Designing a nanobody against Coxiella IscU

The target is IscU from Coxiella, a scaffold protein for iron-sulfur cluster assembly: MQYSKEVLHYFFENVHAGELDKDDPHVRYGEIATSTEGHLFRLYLRCQNDIITEAKFQAYGSVVATAACEYVCRWAEGKTFDEANHLDSDQIQKALNLSSLQVHAALLIERLWKKTLCF

The starting binder is a 119-residue nanobody: QVQLVESGGGLVQAGGSLRLSCAASGYSFSTLSMGWYRQAPGKERELVAGIGTRGINIYYADSVKGRFTISRDNAKNTVYLQMNSLKPEDTAVYYCAAWDSRDIDAEYWGQGTQVTVSS

The predicted pose of the binder on its target:
Amino acid sequence: MQYSKEVLHYFFENVHAGELDKDDPHVRYGEIATSTEGHLFRLYLRCQNDIITEAKFQAYGSVVATAACEYVCRWAEGKTFDEANHLDSDQIQKALNLSSLQVHAALLIERLWKKTLCF
Amino acid sequence: QVQLVESGGGLVQAGGSLRLSCAASGYSFSTLSMGWYRQAPGKERELVAGIGTRGINIYYADSVKGRFTISRDNAKNTVYLQMNSLKPEDTAVYYCAAWDSRDIDAEYWGQGTQVTVSS
Repeated sequence: MQYSKEVLHYFFENVHAGELDKDDPHVRYGEIATSTEGHLFRLYLRCQNDIITEAKFQAYGSVVATAACEYVCRWAEGKTFDEANHLDSDQIQKALNLSSLQVHAALLIERLWKKTLCF
Repeated sequence: QVQLVESGGGLVQAGGSLRLSCAASGYSFSTLSMGWYRQAPGKERELVAGIGTRGINIYYADSVKGRFTISRDNAKNTVYLQMNSLKPEDTAVYYCAAWDSRDIDAEYWGQGTQVTVSS
């Protein structure tokens, strides 16, 4: 499997890996697991005054999905919820320069993202 | 500007072990994510293992999980690949690679070291 330089950058430099307290009323939490592969991804967004102030994730899965989590966390910090609602898999695919064989990871993280924003 | 020099390759019997080293010079090692690629004759180069700047995020290809261990020593500017339970299928030229965490376009490669596993 060949990974773009963008995927490798976000995968190996995941400065947003971690967690926040999901019982904190200012933290939104999302989780997605794949039963066939046993992959697990968690996303935490701290929100104050309709602005995402801190993002964290935990990823136990593919390289591309992990890179997508880090990308989304970097992108989201400082965004309002209205801005955050515009994120989709197409944005993830372009930012990570994904091949057609890697698109499913972008769709998975878009689904995680939408779950987390709807928390 | 970054030079990567591999060592530790050679001929080994199946079931044996080798430890590859990659020394980095000419740049700050602490900003580099490091990895090992391999290329067998007639095959594409593949990422075998990778390690982030802080040594926390680690990748292994499925074909080497449980047998290979990547590690880094930032004081010695060196990344290691411990290869245990070697198989003839592991025969390849192994390349050290580095990606700069601060410059997504900065990618560096070593010249490669041959690993040959006899049956």

The site lies mostly near the target's N-terminus. It comprises Lys5, Glu6, Leu8, His9, Phe11, Phe12, Glu13 and Val63 in helices, and Gln2, Tyr3, Asn14 and Val15 in loops. The nanobody initially meets it through Ser33 in CDR1, Thr53, Asn57 and Tyr59 in CDR2, and Trp99, Ser101, Ile104 and Asp105 in CDR3. Numbering runs sequentially along each chain and follows no antibody scheme.

All structures and binding effects described here are computed, and none is measured. Each variant is built on the best design so far and compared with it.

Variant 1 is S33V+I104S. Binder Ser33 rests against target Phe12 and hydrogen-bonds to Glu13, while Ile104 lies across Lys5, Glu6 and His9. The modelled interaction gets weaker, and both edits are dropped. Val33 touches Phe12 and Glu13 but cannot supply the hydroxyl's bond, and Ser104 makes no lasting contact. Either loss could outweigh a new bond from binder Asn57 to the target's Phe12 backbone.

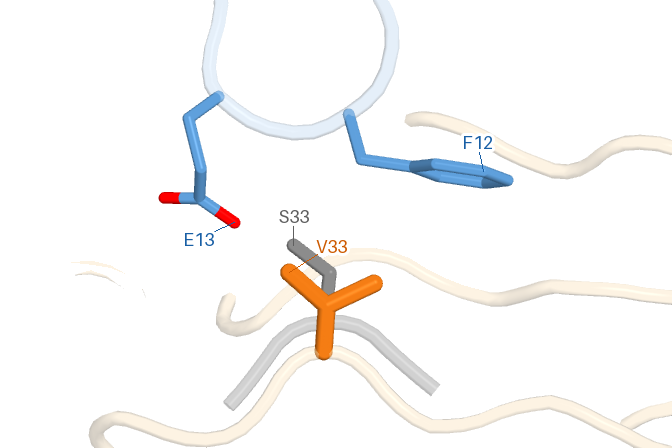
S33V beside target Phe12 and Glu13, with the old side chain in gray, the new one in orange and target residues in blue. Here and below, any dashes link polar atoms that lie close in one sampled model; the text goes by what most predictions agree on, which may be fewer bonds.

Variant 2, G50S, adds a side chain to a CDR2 glycine that only grazes target Phe12. The modelled interaction gets much weaker, so glycine stays. No reliable binding arrangement emerges, which suggests that even serine may be too large here.

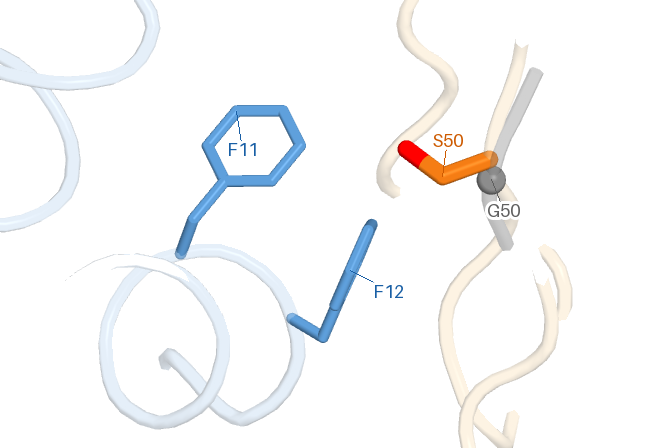
G50S with target Phe11 and Phe12.

Variant 3, S101Q, lengthens a CDR3 residue that leans on target Glu13. The modelled interaction is essentially unchanged, and the edit is not kept. Gln101 retains that contact and hydrogen-bonds to target His9, but binder Ser33 loses its bond to Glu13. Gain and loss may cancel.

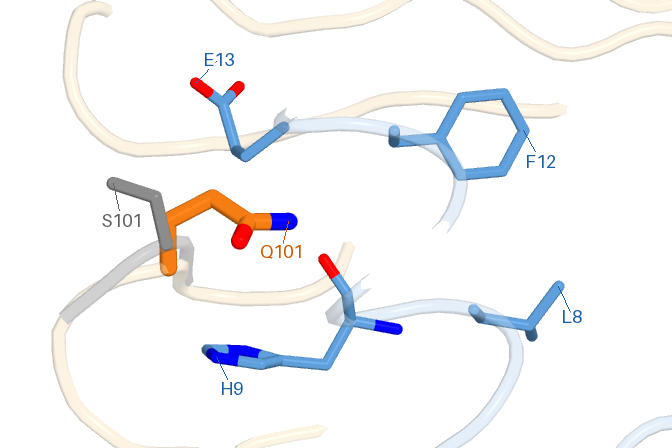
S101Q with target Leu8, His9, Phe12 and Glu13.

Variant 4, G50T, puts threonine in place of the glycine brushing target Phe12. The result is a much weaker modelled interaction, and the edit is discarded. As with serine, the binder finds no dependable placement, plausibly because the side chain crowds Phe12 or disturbs the binder's own fold.

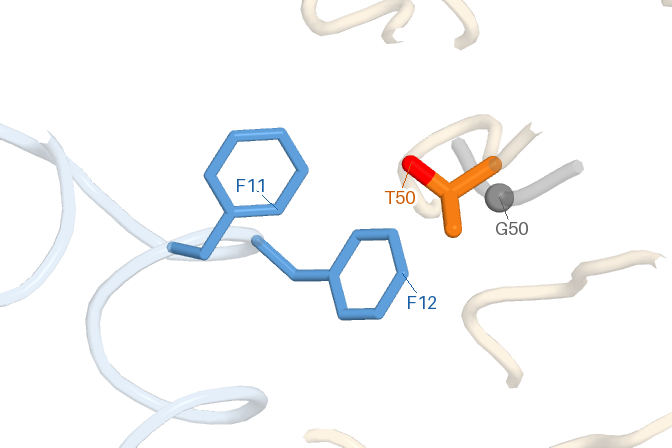
G50T with target Phe11 and Phe12.

Variant 5, G52F, places an aromatic ring at another CDR2 glycine, which is in marginal contact with target Phe12 and Glu13. The modelled interaction weakens sharply, and Gly52 remains. The complex cannot be modelled with confidence. A likely explanation is that the loop runs too close to the target helix to admit a ring.

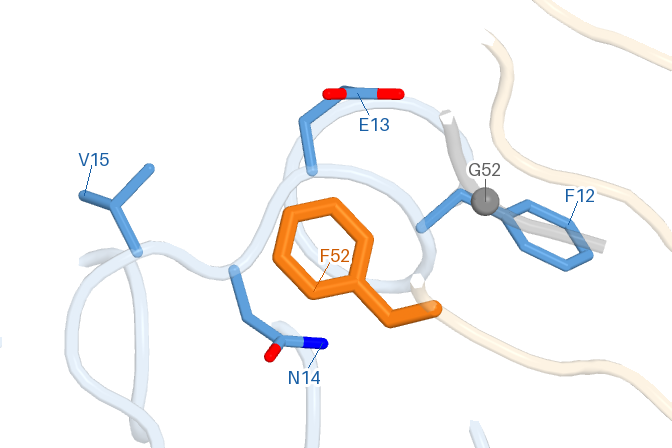
G52F with target Phe12, Glu13, Asn14 and Val15.

Variant 6, S101W, swaps the serine against target Glu13 for tryptophan. The modelled interaction holds about steady, so serine is retained. Trp101 still touches only Glu13, while binder Glu44 gains a hydrogen bond to target Gln2 and binder Tyr59 reaches Tyr3. Position 101 seems to have spare room without rewarding bulk.

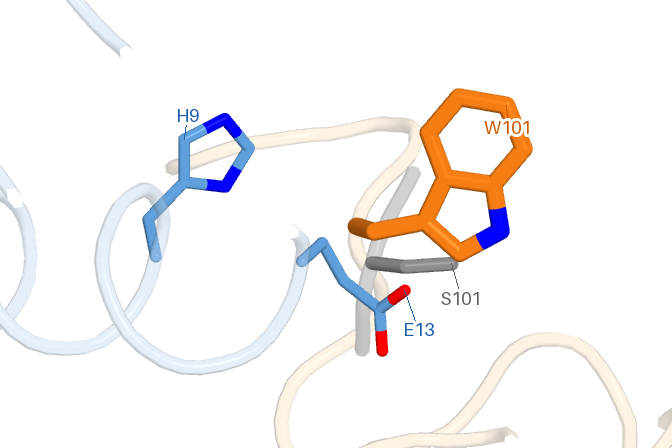
S101W with target His9 and Glu13.

Variant 7 is S28T+W99R. Binder Ser28 has no persistent target contact, and Trp99 sits against target Leu8 and Phe12. The modelled interaction gets stronger, and both edits are carried forward. Thr28 stays off the interface, while Arg99 touches Lys5 instead of Leu8 and Phe12. Binder Tyr59 gains target Tyr3, and Ser33 loses its bond to Glu13. These contacts do not readily explain the improvement, and neither edit is tested alone.

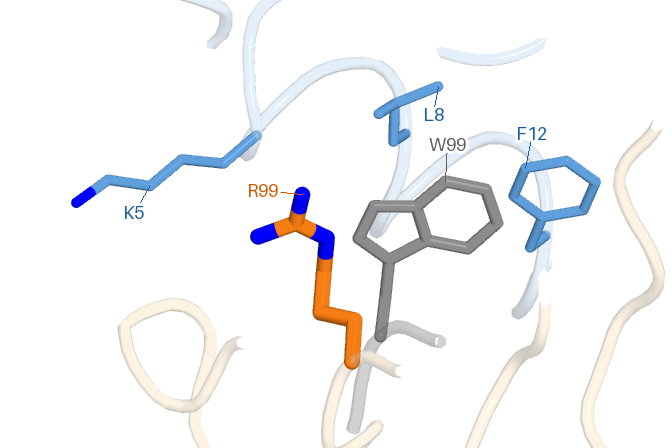
W99R with target Lys5, Leu8 and Phe12.

Variant 8 is G50N+I104L, changing the glycine near target Phe12 and the isoleucine across Lys5, Glu6 and His9. A far weaker modelled interaction follows, and neither edit is kept. There is no trustworthy arrangement to inspect. The earlier results at position 50 make asparagine the likelier cause, leaving leucine's effect unknown.

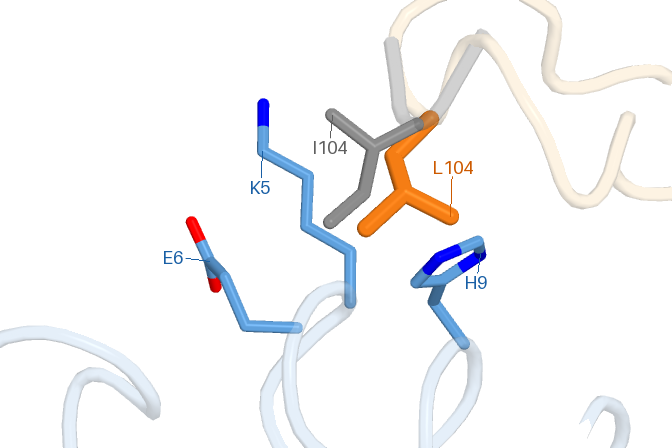
I104L with target Lys5, Glu6 and His9, the variant laid onto the earlier design's pose.

Variant 9 is G50P+Y59R. Binder Gly50 skims target Phe12, and Tyr59 nestles among Tyr3, Phe11, Phe12 and Val63. The modelled interaction gets much weaker, and the pair is set aside. The binding geometry is again uncertain. Proline restricts the backbone and arginine brings charge to a hydrophobic patch, so either could be responsible.

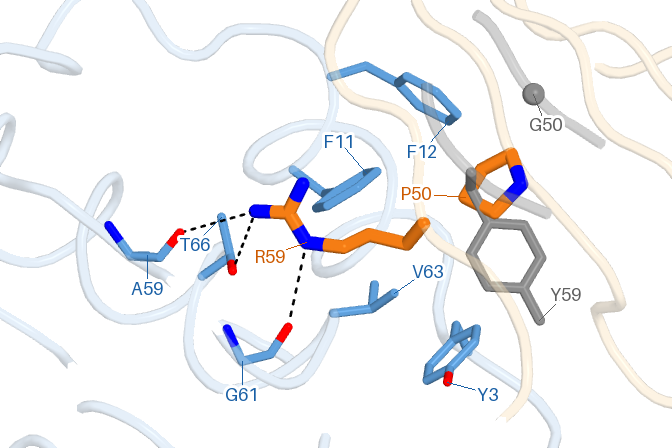
G50P+Y59R with target Tyr3, Phe11, Phe12, Ala59, Gly61, Val63 and Thr66.

Variant 10, I104K, introduces a positive charge where isoleucine spans target Lys5, Glu6 and His9. This weakens the modelled interaction, so Ile104 stays. Lys104 touches Glu6 and His9, but loses Lys5 and forms no salt bridge with Glu6. Isoleucine probably fits better against the nonpolar parts of these side chains, and lysine may also be repelled by Lys5.

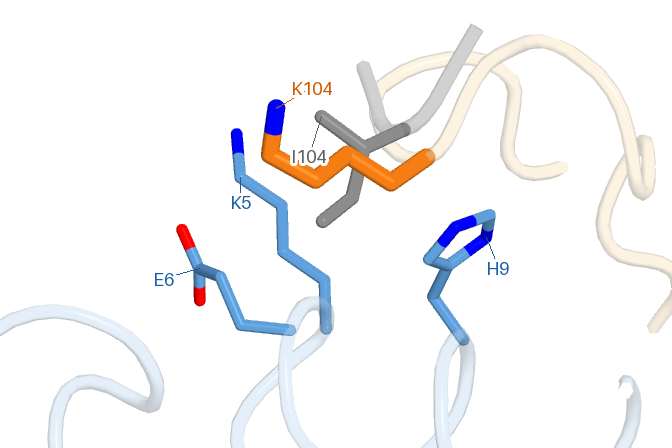
I104K with target Lys5, Glu6 and His9.

Variant 11, N57S, shortens a CDR2 residue that now touches target Phe12 and hydrogen-bonds to Asn14 and the Phe11 backbone. The modelled interaction strengthens, making this the best design so far. Ser57 preserves those contacts and also settles against Phe11. Its compact side chain probably allows a closer fit while still satisfying the polar partners.

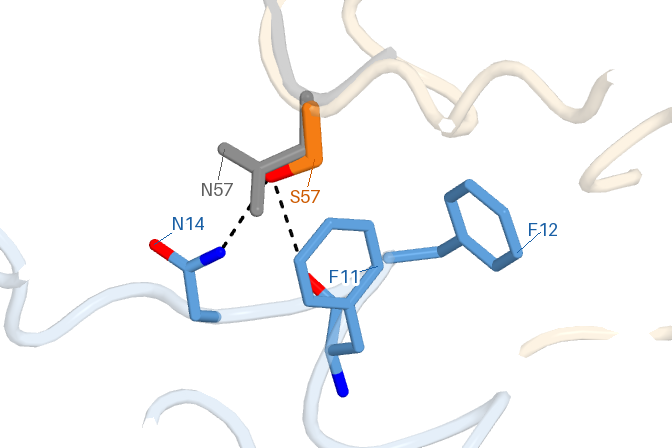
N57S with target Phe11, Phe12 and Asn14.

Variant 12, I104V, trims a carbon from the side chain covering target Lys5, Glu6 and His9. The modelled interaction comes out weaker, and isoleucine is retained. Val104 keeps Lys5 and His9 but no longer reaches Glu6. Hydrophobic character alone is apparently insufficient, and reach matters too.

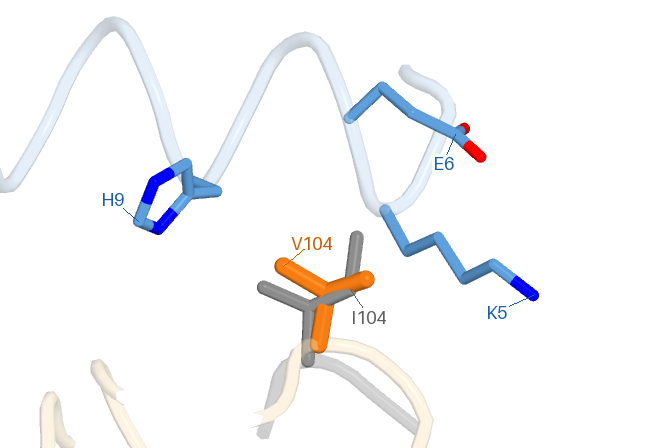
I104V with target Lys5, Glu6 and His9.

Variant 13, T53S, removes a methyl group from a CDR2 residue that presses against target Glu13 and hydrogen-bonds to it through backbone and side chain. The modelled interaction gets stronger, and the edit is adopted. Ser53 keeps the hydrogen bonds without the packing contact. The methyl may have crowded the glutamate, though the contacts alone do not establish this.

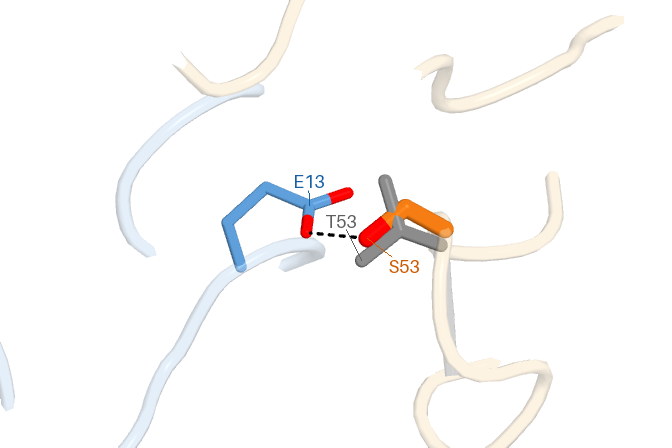
T53S with target Glu13.

Variant 14 is S57K+I104S. Binder Ser57 lies against target Phe11 and Phe12 and bonds to Asn14 and the Phe11 backbone, while Ile104 covers Lys5, Glu6 and His9. The modelled interaction becomes much weaker, and both edits are dropped. Lys57 touches the phenylalanines but loses the hydrogen bonds, Ser104 misses Glu6, and binder Tyr59 leaves Tyr3. Binder Arg99 reaches Leu8 and the Ser101 backbone bonds to His9, evidently without compensating. Both edits may contribute.

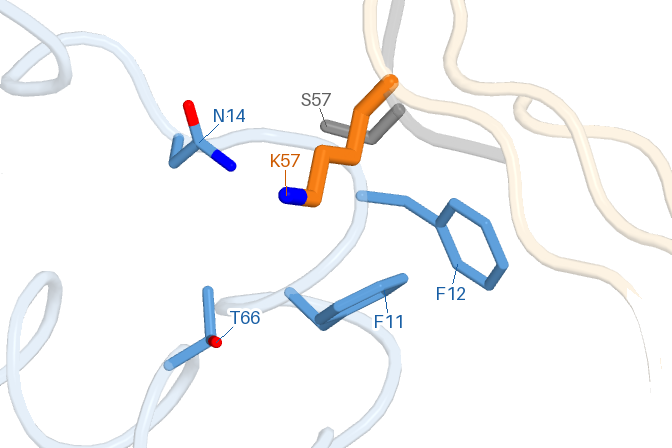
S57K with target Phe11, Phe12, Asn14 and Thr66.

Variant 15, Y59N, replaces the ring currently touching target Tyr3, Phe12 and Val63 with a small amide. The modelled interaction is far weaker, so tyrosine stays. Asn59 contacts Phe11 and Phe12 but reaches neither Tyr3 nor Val63. A broad aromatic surface seems to suit this patch, consistent with variant 9.

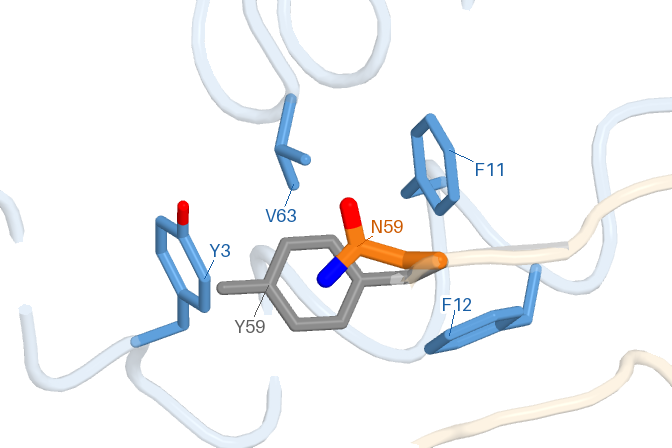
Y59N with target Tyr3, Phe11, Phe12 and Val63.

Variant 16, G52P, puts proline at the glycine lightly touching target Phe12 and Glu13. The modelled interaction weakens greatly, and the edit is discarded. Pro52 meets Phe12 and binder Arg99 gains Leu8, but binder Arg54 loses its bond to the Asn14 backbone and Ser57 leaves Phe12. Like phenylalanine, proline probably disturbs a close-fitting loop.

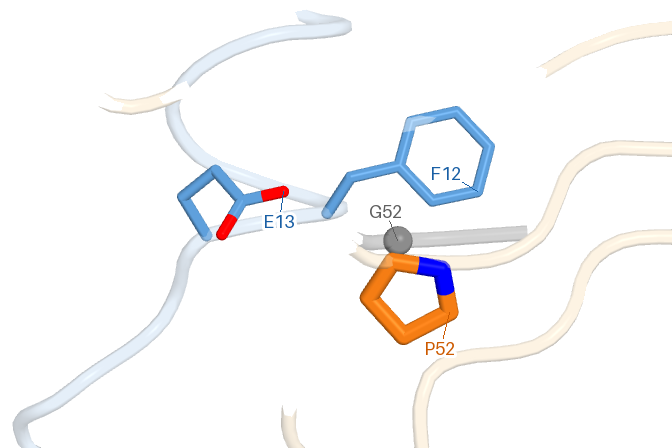
G52P with target Phe12 and Glu13.

The best design overall is variant 13, carrying S28T+T53S+N57S+W99R. Its modelled interaction is much stronger than the starting nanobody's, and its interface is predicted with confidence.

Its sequence is: QVQLVESGGGLVQAGGSLRLSCAASGYTFSTLSMGWYRQAPGKERELVAGIGSRGISIYYADSVKGRFTISRDNAKNTVYLQMNSLKPEDTAVYYCAARDSRDIDAEYWGQGTQVTVSS

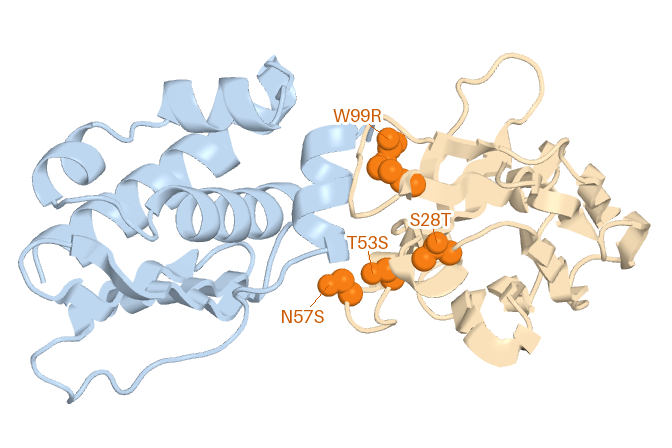
The whole final complex, with the target in pale blue, the binder in pale orange and side chains that differ from the start as orange spheres.

For this target, the predictions favor a compact CDR2 with small hydroxyl side chains: Ser53 bonding to target Glu13, and Ser57 bonding to Asn14 and the Phe11 backbone. They favor an aromatic residue at binder position 59, against target Tyr3, Phe12 and Val63, and isoleucine at 104, spanning Lys5, Glu6 and His9. Binder position 101 tolerates varied sizes, and Arg99 is supported only together with Thr28.

Other contacts in the final model are untested by edits. Binder Asp105 forms a salt bridge with target Lys5, Arg54 bonds to the Asn14 backbone, and framework Glu44 and the Arg45 backbone bond to Gln2. The predictions argue against replacing binder Gly50 or Gly52, removing the ring at 59, or shortening or charging the side chain at 104.